The site on this target poses a mixed chemical problem. A greasy, partly aromatic patch on its helices lies near a strand and loop region that is polar and rich in positive charge. A binder therefore has to bury oily side chains in one part of its surface while offering polar groups and negative charge in another, all within a few short loops.

The target is an immunity protein from Xenorhabdus, possibly one domain of it; such proteins typically protect bacteria from a partner toxin. The binder is a nanobody, which contacts the target through its three variable loops, CDR1, CDR2 and CDR3. Both chains are numbered sequentially from their first residue.

Target sequence: MSYIKKMIENESIEDTLMYLSLKKSYQTIDLLYVQYRFEAIAEGILLNTYMKLFQERKLIQNGKKVIKGPNWEEPDFIKINKYNID

Starting binder sequence: DVQLVESGGGLVNPGGSLRLSCAASGRTSGIFAMGWFRQAPGKEREFVVAIFIGDGTLDAVSLEGRFTISRDNAKNTVYLQINSLRPEDTAVYYCASAPFPKGLDFDDPSNYDYWGQGTLVTVSS

A model of the two together, with the target as the first chain:
């Protein structure tokens, strides 16, 4: 999906995870980063950022779903509709 | 390189309550999820409840909310509060941990890398 590739390549890992984790499993996101931005996998940057978002209550595991936590903040690329996501 | 030790099992009367503890040690800073499973004699290991980093939970629907998980991060300890105990709750209760999100199904024991030795809960009939 072309906008996902551009998002992964161009946006912060934190903002990308706040959007994609509501829609995709971590395993799927990890595979996308392996494909489009491998340096985020190296040194554990993607996983560490993911864990931090849960620690900071920006994401919450609710049952089998990841949902917005009380500290979730809408990424700027969503606010301005940078990728025309509908 | 995570060690888990359960405690708090014992004999209880039907309708009673019990609190189990699971103390984690070793490389605990990387734990994504902690779960409770149980195994009754002659049965398969069954999911009870899990708690995630950030304190989200997953409960087994069939257990009707009688099982409540909580965590004390300062002690690296997870608790299982069991209320309204029934004879069918008799089982060895196991604590398990997952160091990162392997999949969507945290009710599946294969997603947990580290396991305690278990603590026996017996509910008199």
């Amino acid at each position: 999906m072309s906008y996902i590739k551009k998002m992964i390549e161009n946006e912060s890992i934190e903002d990308t995870l706040m959007y994609l984790s509501l829609k995709k499993s971590y395993q799927t996101i990890d595979l996308l980063y392996v494909q489009y931005r491998f340096e985020a996998i190296a040194e554990g940057i993607l996983l560490n950022t993911y864990m931090k978002l849960f620690q900071e209550r920006k994401l919450i595991q609710n049952g089998k779903k990841v949902i917005k936590g009380p500290n979730w903040e809408e990424p700027d690329f969503i606010k301005i509709n940078k990728y025309n996501i509908d | 390189d995570v060690q888990l030790v359960e405690s708090g099992g014992g004999l209880v009367n039907p309708g009673g309550s019990l609190r189990l503890s699971c103390a984690a040690s070793g490389r605990t800073s990387g734990i994504f999820a902690m779960g409770w499973f149980r195994q009754a004699p002659g049965k398969e290991r069954e999911f009870v409840v899990a708690i995630f980093i950030g304190d989200g939970t997953l409960d087994a629907v069939s257990l009707e909310g009688r099982f409540t998980i909580s965590r004390d991060n300062a002690k690296n300890t997870v608790y299982l509060q069991i209320n309204s105990l029934r004879p069918e709750d008799t089982a060895v209760y196991y604590c398990a941990s997952a160091p990162f999100p392997k999949g969507l199904d945290f009710d599946d024991p294969s997603n947990y890398d580290y396991w305690g030795q278990g603590t026996l809960v017996t509910v008199s009939s």

Every structure described here was computed rather than measured, and every change in binding is a model's score of a predicted interface, not an experimental result.

In the starting model, binder Phe32 (CDR1) packed against target Tyr50, Met51 and Phe54. In CDR2, Ile53 covered Met51, Phe54 and Gln55, Phe52 lay on Gln61, Leu58 lay on Gly63 and Lys64, and the backbones of Gly54 and Thr57 made hydrogen bonds. In CDR3, Phe100 and Pro101 added nonpolar contact, while Asp105 and Asp107 formed salt bridges with Lys64. This design was the first template; each variant below was compared with the template of its moment.

The first variant carried Phe52Met in CDR2, and the modelled interaction got weaker. Phe52 had packed on target Gln61, whereas the model could not place Met52 with confidence. Methionine is nonpolar but lacks an aromatic ring, which may be what this position missed. The template stayed as it was.

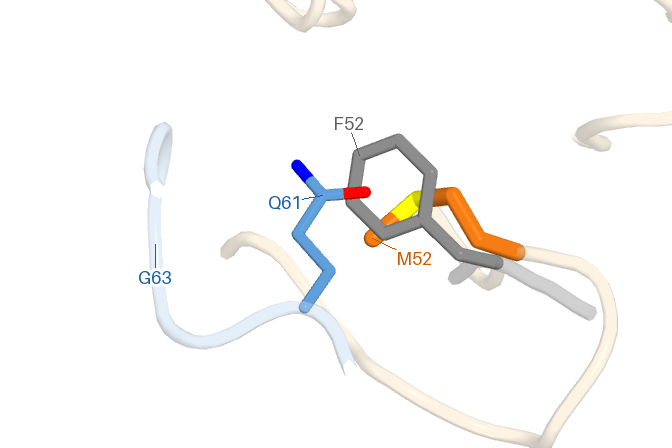
Phe52Met, with the old side chain in gray, the new one in orange and target residues Gln61 and Gly63 in blue. In every panel, a dashed line is a polar contact in that particular model; the text counts only contacts that most of the models share.

The substitution Phe52Thr was tried at the same position, and the modelled interaction got much weaker. No trustworthy placement emerged for Thr52 in place of the phenylalanine on Gln61. Threonine is small and partly polar, so it probably offered too little surface. The template was kept.

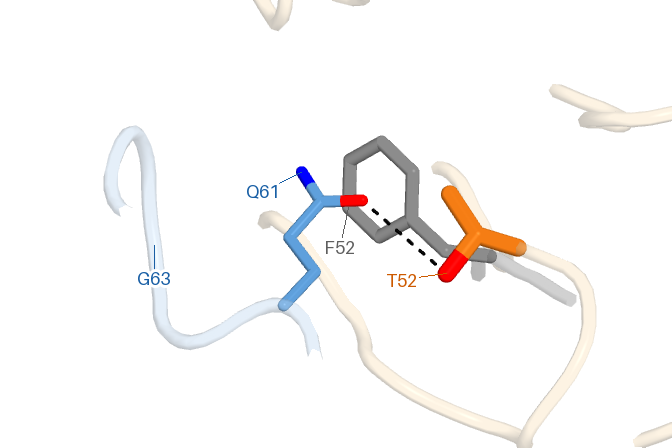
Phe52Thr beside target residues Gln61 and Gly63.

In the next variant, Ile53Leu changed the neighboring CDR2 residue, and the modelled interaction got stronger. Both side chains packed on the same three target residues, Met51, Phe54 and Gln55. Leucine and isoleucine are equally oily and differ only in branching, so a better fit is a plausible reason, but the list of contacts does not show it. Leu53 was carried forward into the new template.

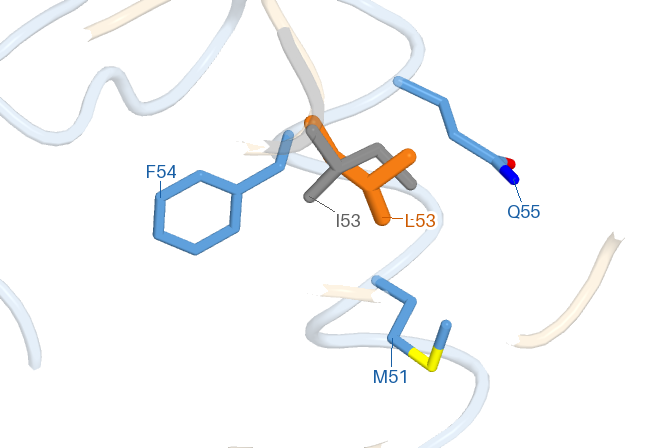
Ile53Leu against target residues Met51, Phe54 and Gln55.

With Phe52Ile, the modelled interaction became much weaker. The template's Phe52 lay on Gln61; Ile52 had no reliable position. Because isoleucine is strongly nonpolar, oiliness alone seems not to satisfy this position, which again points toward the aromatic ring. Phe52 remained in the template.

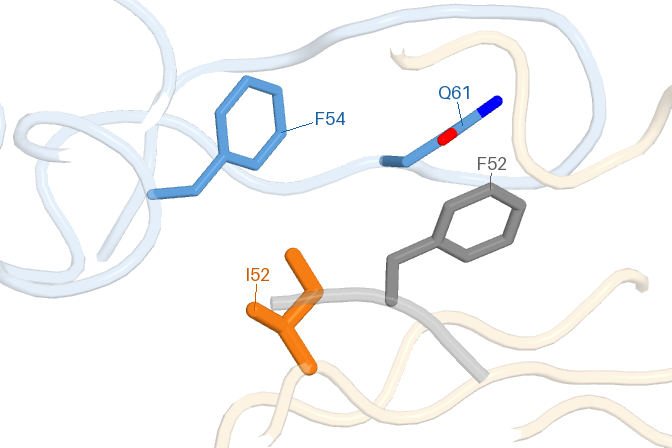
Phe52Ile near target residues Phe54 and Gln61.

Leu53Ala shortened the CDR2 side chain that the template had gained, and the modelled interaction got weaker. Leu53 had covered Met51, Phe54 and Gln55, while Ala53 kept only a marginal contact with Phe54. The likely reason is size: alanine has too little nonpolar surface to cover the patch. The template did not change.

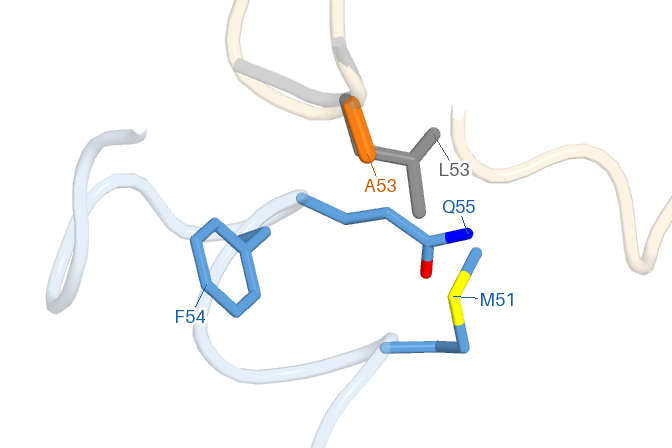
Leu53Ala against target residues Met51, Phe54 and Gln55.

Thr57Ser, toward the end of CDR2, left the modelled interaction much weaker. Thr57 had paired with Gln61 and Gly63 of the target, backbone to backbone, and Ser57 could not be placed with confidence. A serine backbone can form the same kind of bonds, so the contacts do not explain so large a drop. The template kept Thr57.

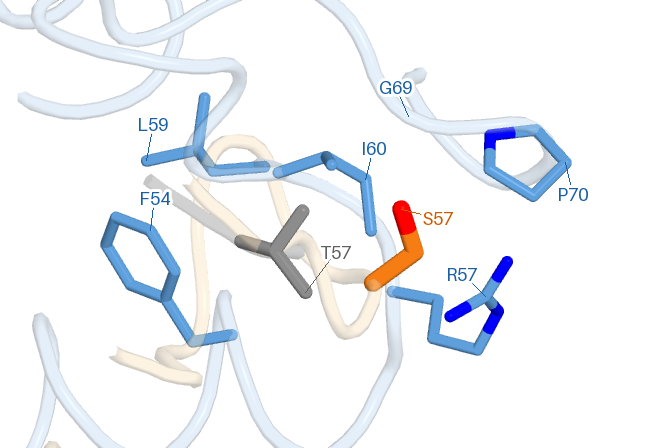
Thr57Ser laid onto the earlier design's pose, with target residues including Phe54, Arg57 and Ile60.

A double variant, Ile31Thr + Asp55Met, paired a CDR1 change with one in CDR2, and the modelled interaction was much weaker. Ile31 had made only slight contact with Met51, and Asp55 only slight contact with target Arg57; neither replacement had a dependable position. Losing a negative charge near an arginine may have contributed, but the two effects cannot be separated. Neither substitution was kept.

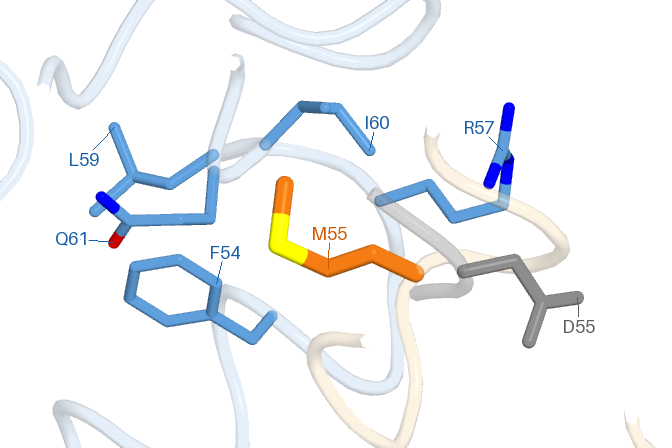
Asp55Met laid onto the earlier design's pose, with target residues including Arg57 and Gln61.

Asp55Arg + Asp105Gly altered CDR2 and CDR3 together, and the modelled interaction weakened greatly. Asp55 had lightly touched Arg57, and Asp105 had formed a salt bridge with Lys64. Neither new residue was placed confidently. The pair removed two negative charges and added a positive one near a positively charged surface, a likely cause, though the share of each is unknown. The template stood.

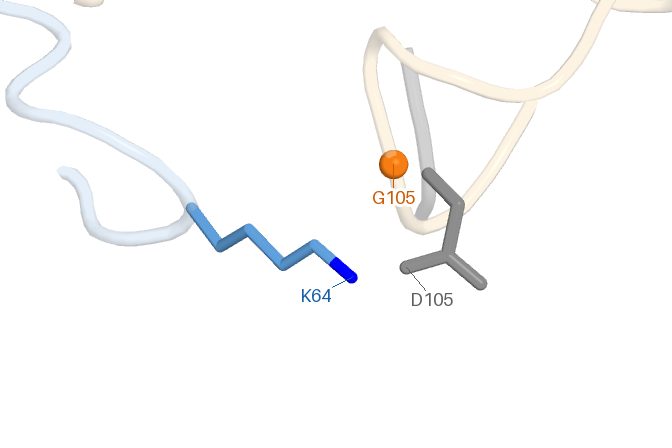
Asp105Gly laid onto the earlier design's pose, with target residue Lys64.

Phe52Asn put a polar amide in CDR2, and the modelled interaction got much weaker. In place of the phenylalanine that packed on Gln61, the model had an asparagine it could not position reliably. Asparagine could in principle hydrogen-bond with a glutamine, but it lacks the broad nonpolar surface of the ring, which probably mattered more. Phe52 stayed.

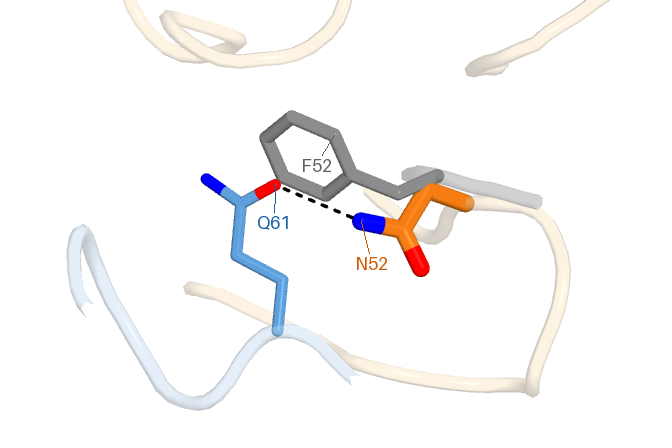
Phe52Asn beside target residue Gln61.

Leu53Tyr + Asp55Tyr placed two tyrosines in CDR2, and the modelled interaction was much weaker. Leu53 had covered Met51, Phe54 and Gln55, and Asp55 had brushed Arg57; the model was unsure of both tyrosines. Extra bulk at 53 and lost charge at 55 are both possible reasons, and this variant does not tell them apart. The template was unchanged.

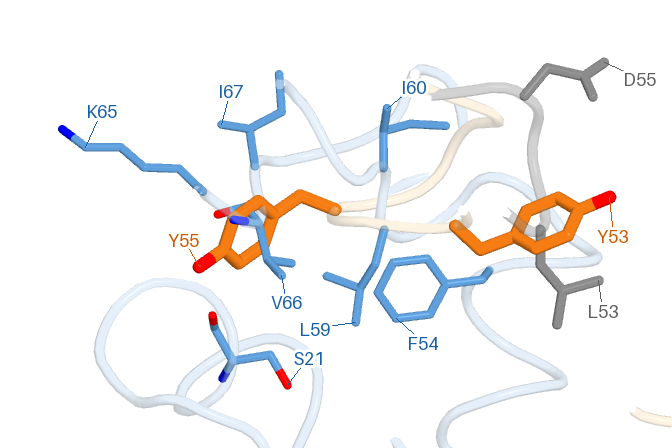
Leu53Tyr + Asp55Tyr laid onto the earlier design's pose, with target residues including Phe54, Ile60 and Lys65.

When Leu53Asp was introduced alone, the modelled interaction became much weaker. The leucine's packing on Met51, Phe54 and Gln55 gave way to an aspartate without a confident placement. A charged side chain is poorly suited to a mostly nonpolar patch, which is the probable reason. Leu53 was retained.

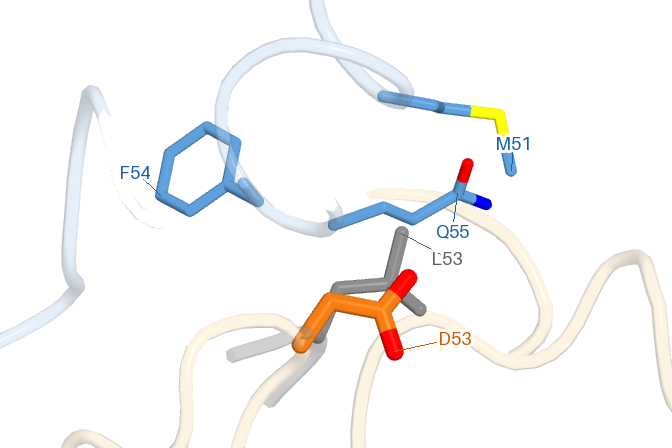
Leu53Asp against target residues Met51, Phe54 and Gln55.

Leu53Ile + Gly103His combined a CDR2 change with one in CDR3, and the modelled interaction got weaker. Ile53 packed on Phe54 and Gln55 but no longer on Met51, whereas residue 103 touched Gln27 only lightly both before and after. The lost Met51 contact may account for the result, although the histidine's part was not isolated. The template went forward unaltered.

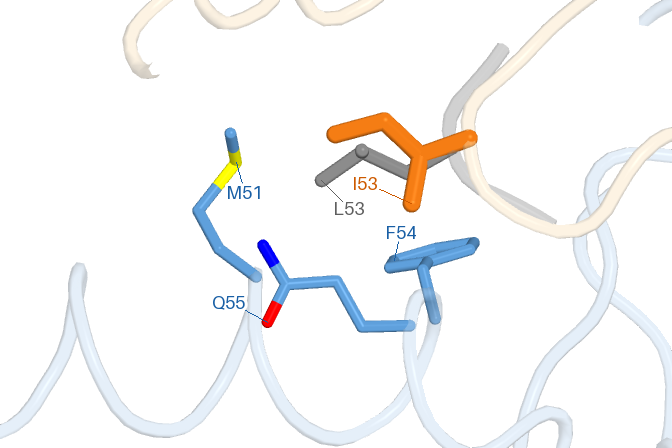
Leu53Ile, from the paired variant, against target residues Met51, Phe54 and Gln55.

Leu58Arg changed a CDR2 residue near the target's lysines, and the modelled interaction got much weaker. Leu58 had packed on Gly63, while Arg58 had no position the model trusted. Repulsion between arginine and nearby Lys64 is a reasonable inference. Leu58 remained.

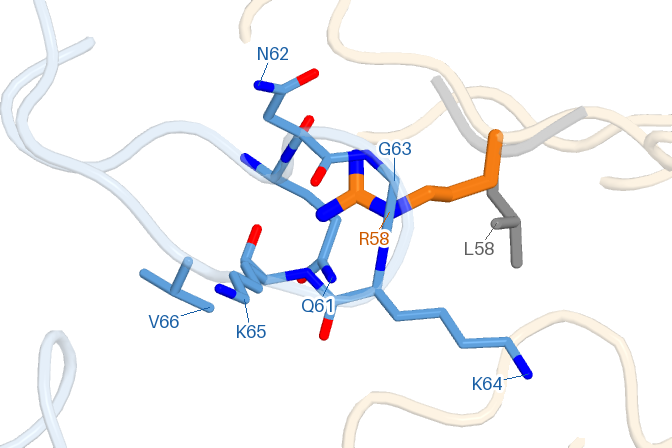
Leu58Arg laid onto the earlier design's pose, with target residues including Gly63, Lys64 and Lys65.

Gly54Ser + Thr57Leu, both in CDR2, made the modelled interaction much weaker. Gly54 had bonded to Arg57 through its backbone, and Thr57 had paired with the backbones of Gln61 and Gly63; the model settled on no firm position for either replacement. Added side-chain bulk may have disturbed this closely bonded stretch, but the pair does not show which change did the harm. Both original residues were kept.

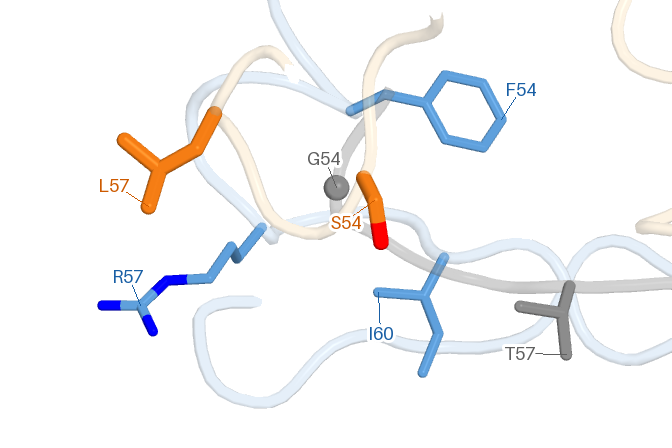
Gly54Ser + Thr57Leu near target residues Phe54, Arg57 and Ile60.

Gly54Asp tested position 54 by itself, and the modelled interaction again got much weaker. The glycine's backbone hydrogen bond to Arg57 was replaced by an uncertain placement. Aspartate carries the charge that should attract an arginine, so the problem was more likely the presence of a side chain where glycine has none. The template kept Gly54.

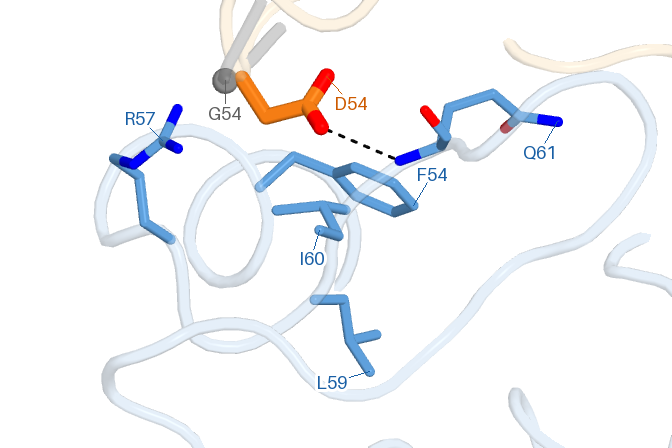
Gly54Asp near target residues including Arg57 and Gln61.

Leu58Glu gave CDR2 a negative charge, and the modelled interaction got weaker. Glu58 still packed on Gly63 and gained a salt bridge with Lys64, yet Thr57 lost its backbone pairing with Gln61. The new charge attraction apparently did not repay that loss and the reduced oiliness. Leu58 stayed in the template.

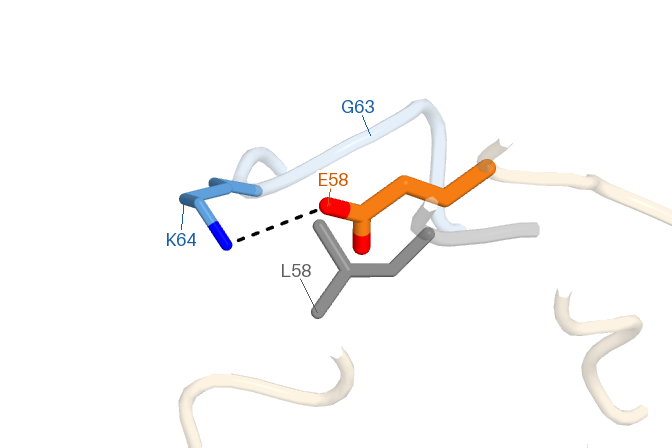
Leu58Glu beside target residues Gly63 and Lys64.

Phe32Trp + Pro99Phe changed CDR1 and CDR3 together, and the modelled interaction got much stronger. Phe32 had packed on Tyr50 and Phe54 in the template; Trp32 covered Met51 as well. Residue 99 only grazed Met51 before and after. Elsewhere, Leu58 gained packing on Lys64, and Leu104 on Gln61 and Lys64. Tryptophan's larger aromatic surface probably helped, but the two substitutions were never separated. Both entered the new template.

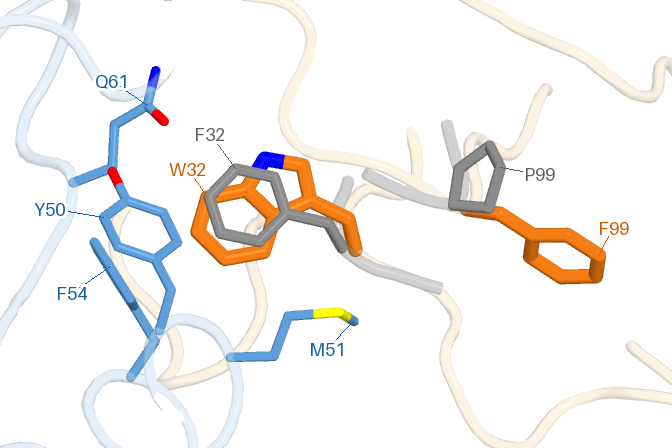
Phe32Trp + Pro99Phe near target residues Tyr50, Met51, Phe54 and Gln61.

Asp107Trp replaced an acidic CDR3 residue, and the modelled interaction got much weaker. Asp107 had held a salt bridge with Lys64, while Trp107 was not placed with confidence. Tryptophan has no negative charge to offer a lysine, the simplest explanation. Asp107 was retained.

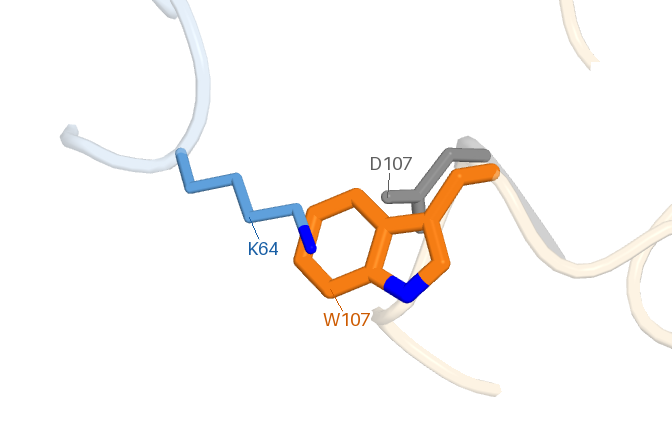
Asp107Trp laid onto the earlier design's pose, with target residue Lys64.

The best design overall was therefore the template carrying Ile53Leu, Phe32Trp and Pro99Phe, whose modelled interaction was much stronger than that of the starting design.

Final binder sequence: DVQLVESGGGLVNPGGSLRLSCAASGRTSGIWAMGWFRQAPGKEREFVVAIFLGDGTLDAVSLEGRFTISRDNAKNTVYLQINSLRPEDTAVYYCASAFFPKGLDFDDPSNYDYWGQGTLVTVSS

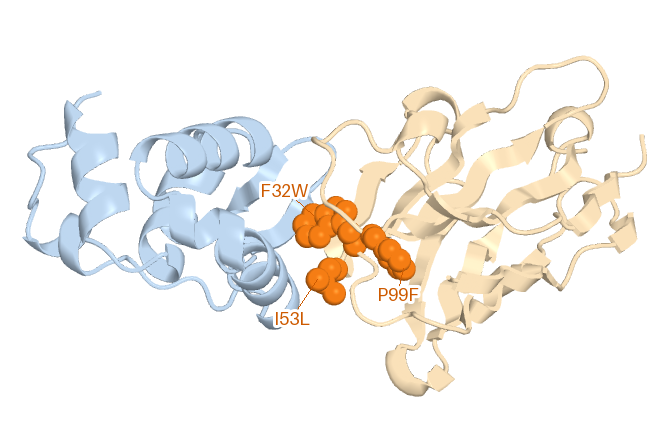
The whole final complex, with the target in pale blue, the binder in pale orange and the side chains that differ from the start as orange spheres.

Taken together, the predictions favor a binder that divides its work between two surfaces. On the helical patch of Tyr50, Met51 and Phe54, they favor a large aromatic residue at position 32, with tryptophan the better supported choice, though its benefit was seen only alongside Pro99Phe. Position 53 favors a mid-sized nonpolar side chain, leucine above isoleucine; alanine appeared too small and aspartate unsuitable, while tyrosine was tested only in a pair.

Beside Gln61, position 52 favors phenylalanine: methionine was weaker, and threonine, isoleucine and asparagine much weaker. Glycine at 54 and threonine at 57 look best left alone, since their backbones bond to the target and every change there was costly, even the mild Thr57Ser, for reasons not fully clear. Leucine suits position 58, where arginine fared worse than glutamate and neither matched it.

Around Lys64, the predictions favor negative charge in CDR3. The evidence is clearest for Asp107, because Asp105 was altered only together with Asp55. Aspartate at 55, near Arg57, also seems worth keeping, but all three of its replacements came in pairs. What to avoid, on this evidence, is positive charge facing the lysines, charge on the oily helical patch, and side chains added at Gly54. Whether any of these designs truly binds remains to be tested.